Mutating an antibody Fv against bacterial thioredoxin

The target was bacterial thioredoxin: MSDKAVELNDDNFEESIKSGKVVLVDFWAEWCGPCKMLTPIIDELAKDFEGKAIISKVNVDNSPNIAQKYSIRSIPSILFFKDGNVEEQMVGVVPKEEITKTINDLM

The starting Fv, numbered sequentially along each chain, was: VH: QVQLQQSGPELVRPGASVKISCKASGYTFTAKEMNWVKQRPGQGLEWIGWIIPYNGDTKYNEKFKGKATLTVDKSSSTAFMQLSSLTSEDSAVYFCATPLTRSAFYWGQGTTVTVSS VL: DIVMTQAAFSNPVTLGTSASISCRSSKSLESSNVGNQLYWYLQRPGQSPQLLIYRASNRYSGVPDRFSGSGSGTDFALRISRVEAEDVGVYYCGQNDIDSVTFGTGTKLELK

A model of the two together, with the target as the first chain:
């Protein structure tokens, strides 16, 4: 049982976003300083929403085709999926409370 | 509650520049791109471009490159659009708009710019 | 660029009857990223546009159920059943592509 975000890549991305749950995807990279500031917030959310929503991340260097498909132009970017649709997007470091509200509104 | 409060009407001469503002509240300003849209009298809506306040990145409709310059001030949660080399074709209402729920626009009240000799 | 085409005027309608407003895009709005990203907005005189329909067929929160959207690909429609006086205004379809945002020229709904 993990209290950290699920890593998504080419092998599991499409299945995850079509799971029927709300799926948060944090797009990040090792070279991205602000992404590291967001990480503890995302990890807290993974714990808070265990079994309720999928809290995940995509490394844009490891999965460039996924980042390209969703036109990720700056990182960190947070995409919110429901039933395969992008329902909302946020850029940069965002307060946990606003992310939590968005997940709850989409459930 | 989300608000986008735009600056007041502008009356300007041809060849001048104007800078209009859009002050945001009720959401995290840096997290959502700010769009600008032009509406000439009796005509439709025309997208100018967006700016991402987090990092200042911009995207312009090609038609408005060189005409419009988008900037932000993060400390005041305010977006700006400067229009340069004004002509009568620039007389319009200008809206700021940000994609909120379902990626659809929430709109400011509009700023009327009138270019006259 | 994607061109969005609307007729400038609807046929005038009697209160309580139906109206239908068409929107055609120059390219398919089917997108692997987000699907049919077609929006319908109403702009009443002197006001900013307000959202009615998102993703072609989904009514936005608080929008009366007499408004419905349909269509996919290049052909879209907004239907208004039981037209009321407050429905008078200009209706815009709009699309958000990743690289651009475009709007139709607007269709004015008129009462007889």
């Amino acid at each position: 049982m993990s209290d950290k975000a699920v890593e998504l890549n080419d092998d599991n991305f499409e299945e995850s976003i079509k799971s029927g749950k709300v799926v948060l995807v944090d797009f990040w990279a090792e070279w991205c300083g602000p992404c590291k500031m967001l990480t503890p917030i995302i990890d807290e959310l993974a714990k808070d929403f265990e079994g309720k929503a999928i809290i995940s991340k995509v490394n844009v260097d490891n999965s460039p085709n996924i980042a390209q498909k969703y036109s990720i132009r700056s990182i960190p970017s947070i995409l919110f999926f429901k039933d395969g649709n992008v329902e909302e997007q946020m850029v940069g470091v965002v307060p946990k409370e606003e992310i939590t509200k968005t997940i709850n509104d989409l459930m | 509650q989300v608000q986008l409060q735009q600056s007041g009407p502008e009356l300007v001469r041809p060849g001048a520049s104007v800078k209009i503002s859009c002050k945001a509240s009720g959401y995290t300003f840096t997290a959502k791109e700010m769009n600008w849209v032009k509406q000439r009298p009796g005509q439709g809506l025309e997208w100018i471009g967006w700016i991402i306040p987090y990092n200042g990145d911009t995207k312009y409709n090609e038609k408005f490159k060189g005409k419009a310059t988008l900037t932000v001030d993060k400390s005041s949660s305010t977006a700006f659009m400067q229009l340069s080399s004004l002509t009568s074709e620039d007389s319009a209402v200008y809206f700021c708009a940000t994609p909120l729920t379902r990626s659809a626009f929430y709109w400011g009240q509009g700023t009327t710019v009138t270019v006259s000799s | 660029d994607i061109v969005m085409t609307q007729a400038a005027f609807s046929n005038p309608v009697t209160l309580g009857t139906s109206a239908s407003i068409s929107c055609r895009s120059s390219k398919s709005l089917e997108s692997s990223n987000v699907g049919n990203q077609l929006y319908w907005y109403l702009q009443r005189p002197g006001q900013s546009p307000q959202l009615l329909i998102y993703r072609a067929s989904n009514r936005y929160s608080g929008v009366p159920d007499r408004f419905s959207g349909s269509g996919s690909g290049t052909d879209f429609a907004l239907r208004i059943s039981r037209v009321e006086a407050e429905d008078v205004g200009v209706y815009y379809c709009g699309q958000n592509d990743i690289d651009s945002v475009t709007f139709g020229t607007g269709t004015k709904l008129e009462l007889k």

Every structure here was predicted, and every binding outcome was computed from those models rather than measured.

1. The first mutant combined heavy A31L, Y54Q and N55H with light R55P. Heavy A31 had rested on target M90 and hydrogen-bonded to V91, backbone to backbone. Heavy Y54 lay against target V91 and G92, heavy N55 grazed target S74, and light R55 met target N85 and salt-bridged E87. Predicted binding was greatly reduced. No reliable pose emerged, so the cause could not be traced.

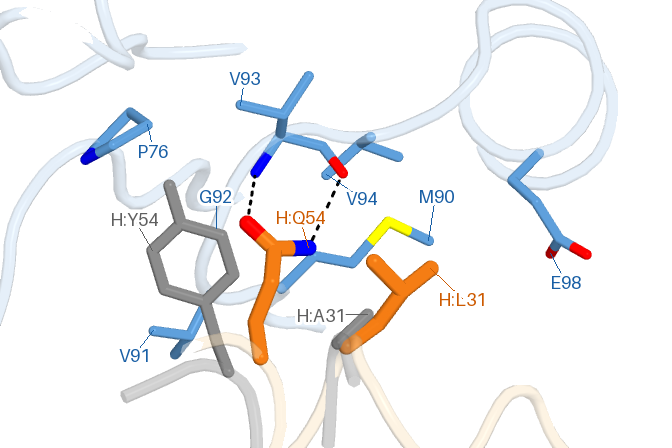
Heavy A31L and Y54Q are shown near target M90, V91 and G92, with old side chains gray, new ones orange and target residues blue. These views use one predicted model apiece and draw its polar contacts as dashes; the text counts only contacts that most of the models share.

2. Heavy L100G removed a CDR-H3 side chain that only brushed target E88. The mutant scored above the starting design and became the parent. The glycine lightly touched target E87 and E88, while heavy I52 lost its packing against target V91. These contacts did not explain the gain, though glycine may have let the loop settle more easily.

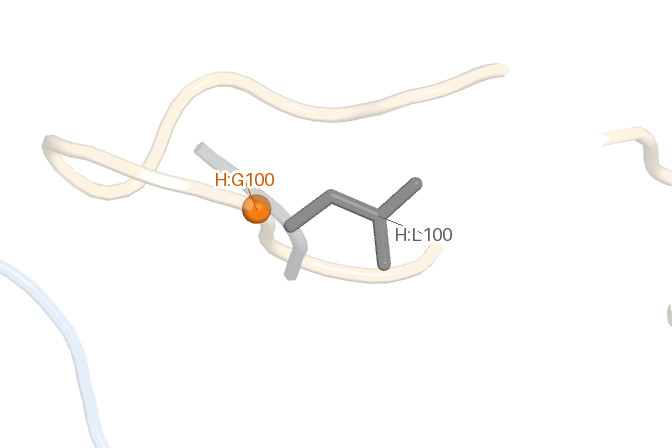
Heavy L100G is shown, with no target residue near enough to draw.

3. Heavy A31I, Y54F, T101N and R102P came together. Heavy A31 and Y54 had covered target M90 to G92, heavy T101 touched target E88 and L106, and heavy R102 held target E87 by a backbone hydrogen bond and a salt bridge. The mutant scored far below the parent and could not be placed with confidence. Proline lacks both an amide hydrogen and a charge, making it a plausible but unproven cause.

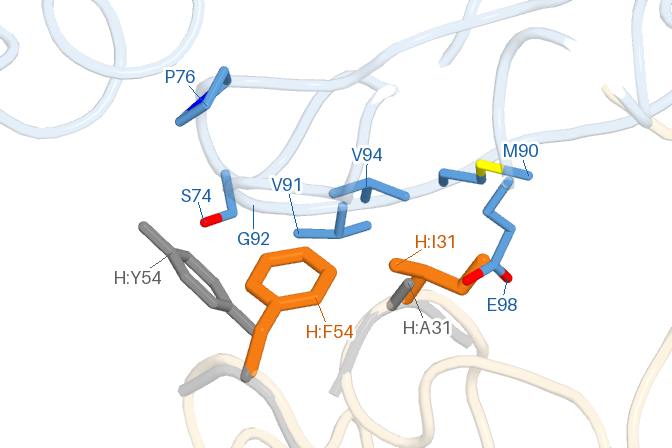
Heavy A31I and Y54F are laid onto the parent's pose near target S74, M90, V91 and G92.

4. Light V34Y enlarged a CDR-L1 residue that sat against target V86. Predicted binding was essentially unchanged, and the parent was kept. The tyrosine still met target V86, and also packed against Y70 and hydrogen-bonded to its backbone. Extra contacts alone evidently did not guarantee a gain.

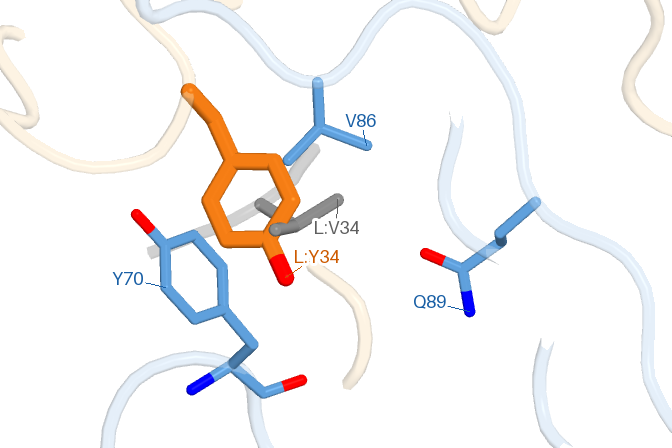
Light V34Y is shown by target Y70, V86 and Q89, with the parent laid onto the mutant's pose.

5. Light V34Y was next combined with heavy A31S, N55D and S103R. The old residues had contacted, respectively, target V86, the M90 and V91 pair, and, faintly, S74 and E87. This mutant outperformed the parent in silico and replaced it. Heavy S31 kept alanine's contacts, heavy D55 hydrogen-bonded to target S74, and heavy Y54 gained contacts with target S74 and the I75 backbone. Heavy R103 paired with the backbone of target E87, and both it and light Y34 hydrogen-bonded to target Q89, although heavy K32 lost its packing on target E88. The wider polar network probably helped, but no single mutation could be credited.

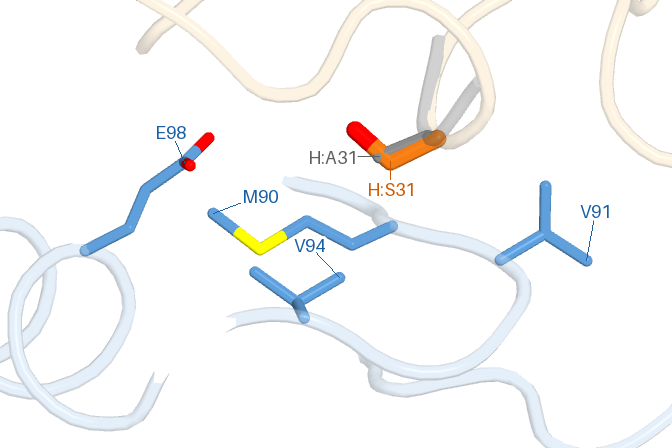
Heavy A31S is shown beside target M90, V91, V94 and E98.

6. Heavy T30I, S31L, Y54D and D57S altered two loops. Heavy S31 and Y54 had held target M90 to G92, S74 and I75, while heavy T30 and D57 skimmed target V91 and R73. Predicted binding fell sharply. The Fv adopted a different pose, with heavy L31 against target W31, C32, P34 and I75, and heavy D54 against target W31. The original site may not have accommodated a bulky heavy residue 31 or the loss of the aromatic ring.

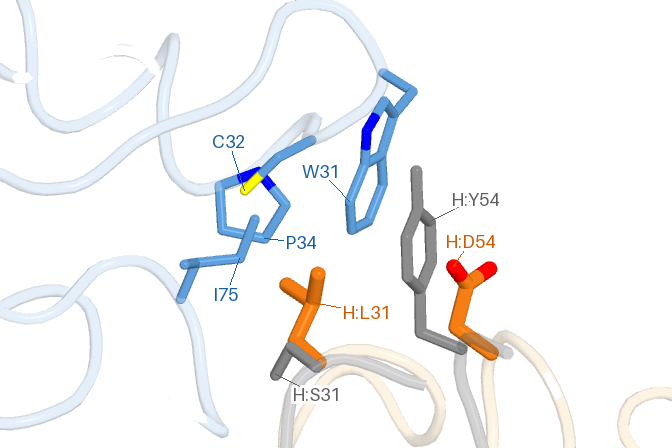
Heavy S31L and Y54D are shown by target W31, C32, P34 and I75, with the parent laid onto the mutant's pose.

7. This mutant carried heavy Y27N, D55S and D57S with light I98L. Heavy D55 had hydrogen-bonded to target S74, and the others made only glancing contacts. It scored far below the parent. Heavy N27 packed against target E98 and light L98 against target Q89, but neither serine held a contact. Heavy Y54 also released target S74 and I75, and heavy T28 lost a hydrogen bond to target E98. The new packing apparently could not replace these polar contacts.

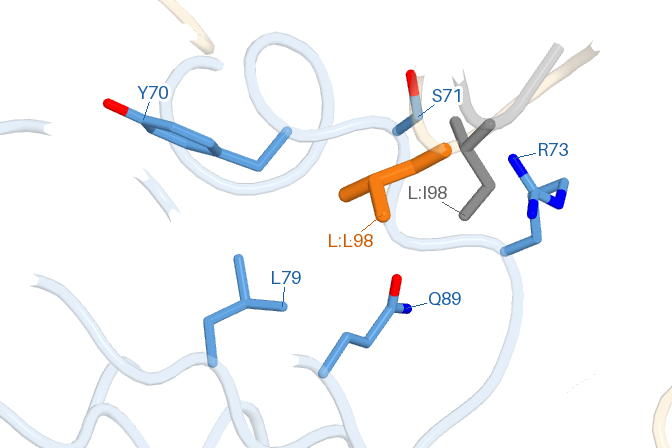
Light I98L is shown among target Y70, S71, R73, L79 and Q89.

8. Heavy T101P and R103G were joined by light Q37N and Y60A. The heavy pair had hydrogen-bonded along target E87 to Q89 and touched L106, whereas light Q37 grazed target V86 and light Y60 had no stable partner. The set was predicted to impair binding severely. The proline made only faint contacts, the glycine held none, and light Y34 lost its bonds to target Y70 and Q89. A reshaped CDR-H3 may have unsettled the neighbouring light loop.

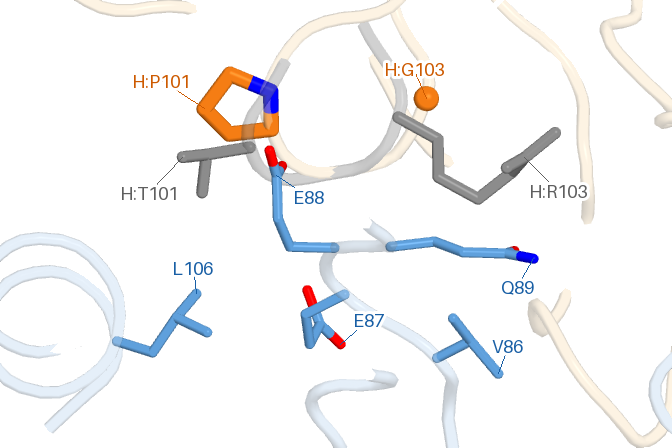
Heavy T101P and R103G are shown along target V86 to Q89 and L106.

9. Heavy T101P and R103G were also tried with heavy D55T and light D99Y. Besides the contacts along target E87 to Q89, the old residues had supplied a hydrogen bond to target S74 and a salt bridge to R73. The mutant underperformed badly in silico. Its pose was uncertain, perhaps because several polar anchors were removed at once.

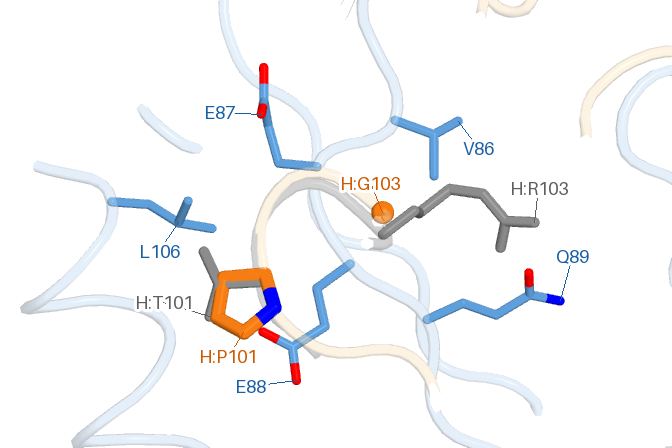
Heavy T101P and R103G are laid onto the parent's pose beside target V86 to Q89 and L106.

10. Heavy Y54E, G100S and T101S accompanied light D99N. Heavy Y54 had spanned target S74, I75, V91 and G92, heavy G100 and T101 lay by target E88, and light D99 paired with target R73. Predicted binding was much reduced. Heavy E54 and light N99 found no lasting partners, the serines made only slight contact, and heavy D55 let go of target S74. Losing the ring and the salt bridge was the likeliest reason.

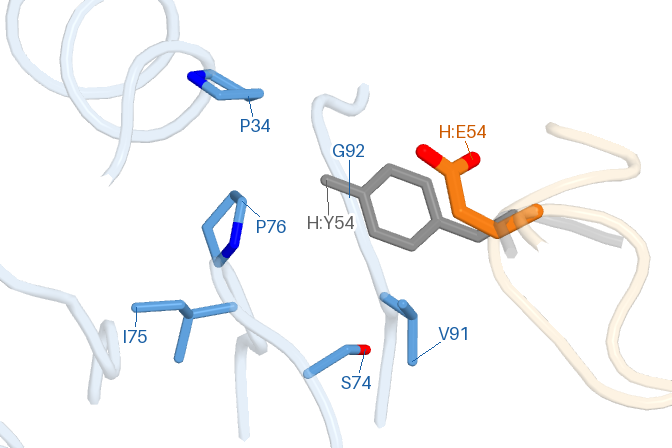
Heavy Y54E is shown near target S74, I75, P76, V91 and G92.

11. Heavy D55N and R103S and light Y34V restored three starting residues, alongside light I98G. The first three had hydrogen-bonded to target S74, E87, Q89 and Y70, while light I98 brushed target S71 and Q89. The mutant scored below the parent. The restored residues made only marginal contacts, though the light G98 backbone bonded to target R73. This suggested that the three replaced residues had been useful as a group.

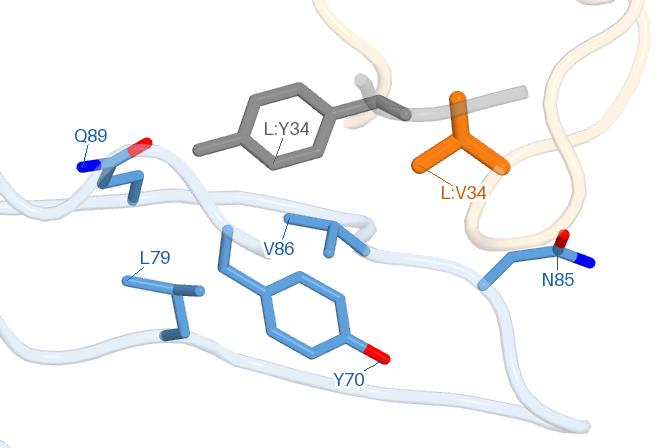
Light Y34V is shown with target Y70, L79, N85, V86 and Q89.

12. Heavy T28W, T30L and D55L were combined with the framework mutation light Y54K. Heavy T28 had hydrogen-bonded to target E98 and heavy D55 to target S74, while the other two made little or no contact. Predicted binding dropped steeply. Heavy W28 lay against target V94, P95 and E98 without those bonds, heavy L55 had no steady partner, and heavy Y54 lost target S74 and I75. Hydrophobic bulk seemed a poor substitute at these polar sites.

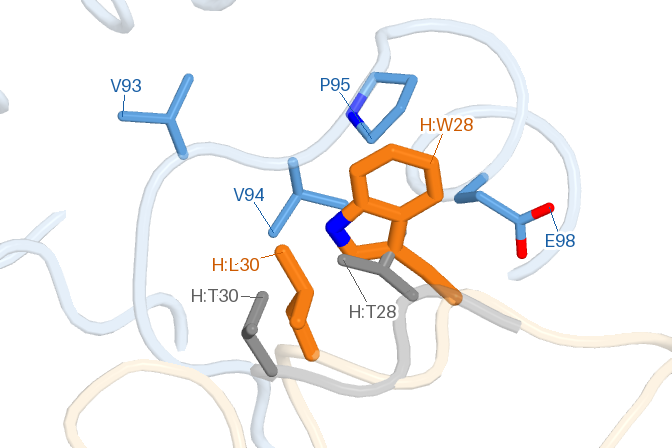
Heavy T28W and T30L are shown beside target V93, V94, P95 and E98.

13. Heavy W50V and R102K came with light N33L and D99Q. Heavy W50 and light D99 had held target R73, heavy R102 gripped target E87, and light N33 hydrogen-bonded to target S71. The mutant scored far below the parent. Heavy K102 preserved the bonds to target E87 and light L33 met target K69 and Y70, but heavy V50 and light Q99 did not hold target R73. An aromatic face and a carboxylate both suit arginine, so their removal probably mattered.

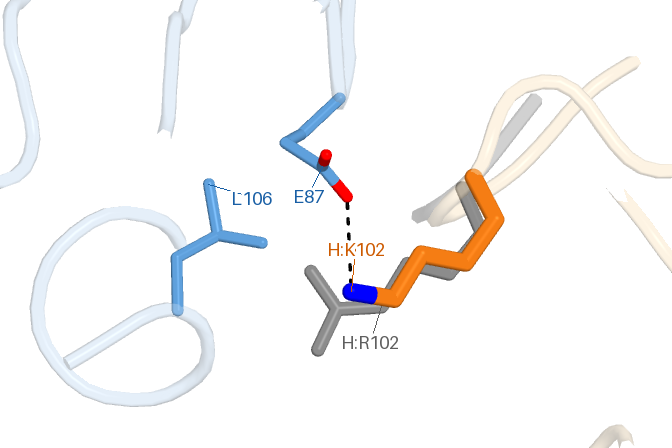
Heavy R102K is shown next to target E87 and L106.

14. Heavy Y27W, T101F and R103Y were made with light Y34D. Heavy Y27 had grazed target E98, heavy T101 and R103 lined target E87 to Q89, and light Y34 nestled among target Y70, V86 and Q89. The combination was predicted to impair binding. Heavy F101 packed against target D105 and L106, and heavy Y103 met target V86 and Q89, but light D34 made scant contact. A short, charged aspartate was probably ill suited to the partly hydrophobic site that tyrosine had filled.

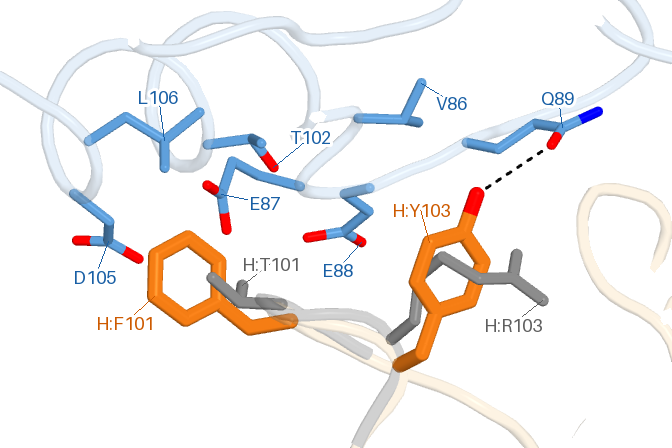
Heavy T101F and R103Y are shown by target V86 to Q89, D105 and L106.

15. Heavy T101L alone replaced a residue that hydrogen-bonded to target E88 and touched L106. It scored about level with the parent and was not kept. The leucine packed against target D105 and L106, while heavy R103 traded its bonds to target E87 and Q89 for a salt bridge with E88. Gains and losses seemingly balanced, so the threonine hydroxyl looked dispensable.

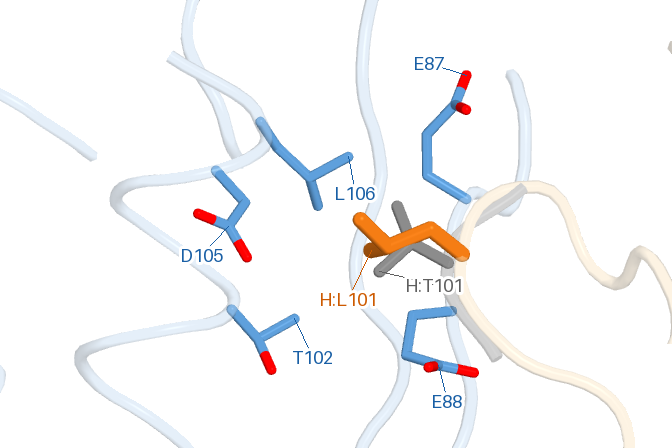
Heavy T101L is shown among target E87, E88, T102, D105 and L106.

16. Heavy I52L changed the branching of a CDR-H2 side chain that just reached target V91. Predicted binding was about the same, and the parent stayed. The leucine packed more fully against target V91 and heavy K32 bonded to the target Q89 backbone, but heavy R103 lost its backbone bond to target E87. Either isomer appeared acceptable.

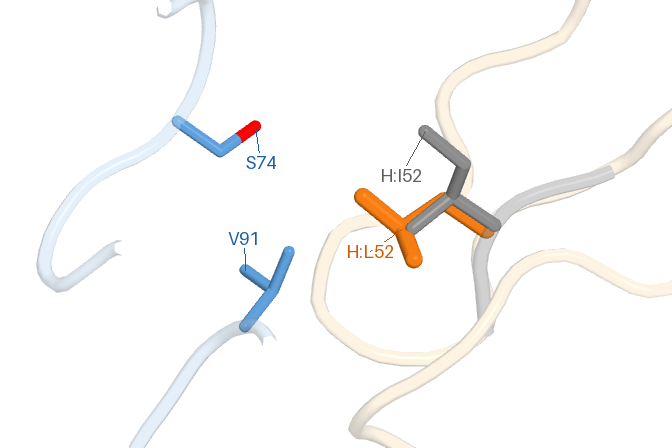
Heavy I52L is shown near target S74 and V91.

17. Heavy E33D, G56D, T101L and R102Y were introduced together. The first two positions had no stable target contact, heavy T101 met target E88 and L106, and heavy R102 salt-bridged target E87. Predicted binding improved, and this mutant became the parent. Heavy L101 and Y102 both packed against target L106 while keeping backbone bonds to E88 and E87, and light Y34 gained a backbone bond to target V86. Covering the hydrophobic patch may have outweighed the lost salt bridge, although the two aspartates, still without steady contacts, could have acted indirectly.

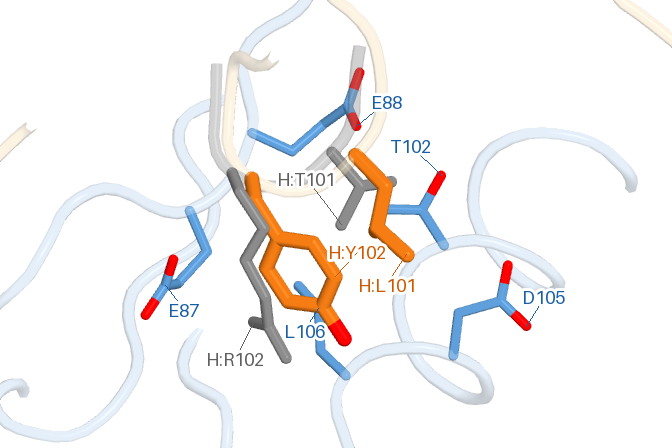
Heavy T101L and R102Y are shown by target E87, E88, D105 and L106.

18. Heavy Y102W enlarged a residue that rested on target L106 and bonded to the E87 backbone. The mutant underperformed the parent in silico and was dropped. Tryptophan kept both contacts and added packing against target E87, but light Y34 lost its packing on target Q89 and light D99 its salt bridge to target R73. The larger ring may have nudged the light chain out of position.

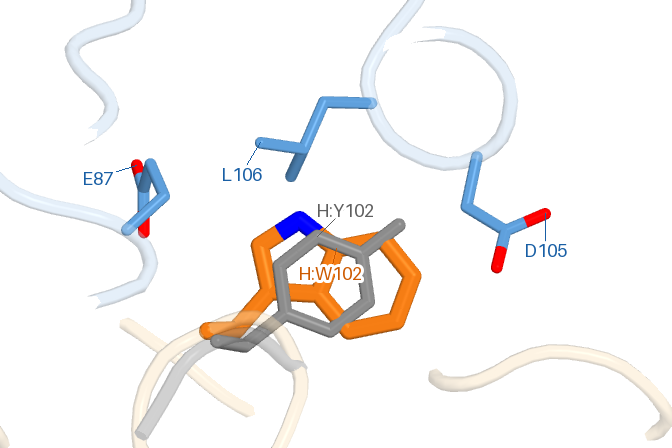
Heavy Y102W is shown beside target E87, D105 and L106.

The best design was mutant 17, which scored far above the start and had a confidently predicted interface. It carried heavy A31S, E33D, N55D, G56D, L100G, T101L, R102Y and S103R, together with light V34Y.

Its sequence was: VH: QVQLQQSGPELVRPGASVKISCKASGYTFTSKDMNWVKQRPGQGLEWIGWIIPYDDDTKYNEKFKGKATLTVDKSSSTAFMQLSSLTSEDSAVYFCATPGLYRAFYWGQGTTVTVSS VL: DIVMTQAAFSNPVTLGTSASISCRSSKSLESSNYGNQLYWYLQRPGQSPQLLIYRASNRYSGVPDRFSGSGSGTDFALRISRVEAEDVGVYYCGQNDIDSVTFGTGTKLELK

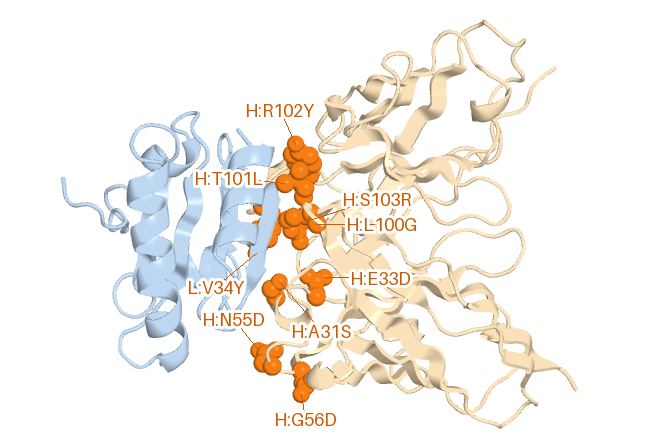
The whole final complex is shown with the target pale blue, the binder pale orange and the side chains that differ from the start as orange spheres.

The predictions favored a binder that followed the target strand from V86 to V91 with backbone hydrogen bonds, supplied by light Y34, heavy residues 101 to 103 and heavy S31. The preferred side chains were small at heavy 31, glycine at heavy 100, and leucine and tyrosine at heavy 101 and 102 over target L106. Heavy R103 and light Y34 shared target Q89, while the positive charges of heavy K32 and light R55 met target E88 and E87.

Beside that strand, the models favored tyrosine at heavy 54 against target S74, I75, V91 and G92, aspartate at heavy 55 for target S74, and a small hydrogen-bond donor at heavy 28 for target E98. Target R73 was best served by the ring of heavy W50 and the acids of heavy D57 and light D99.

The predictions disfavored bulk at heavy 31, proline at heavy 101 or 102, tryptophan at heavy 102, and removal of heavy Y54 or the partners of target R73. Only the benefit of heavy L100G and the cost of heavy Y102W were isolated by single mutations, so the other preferences remained inferences from combined mutations and modelled contacts.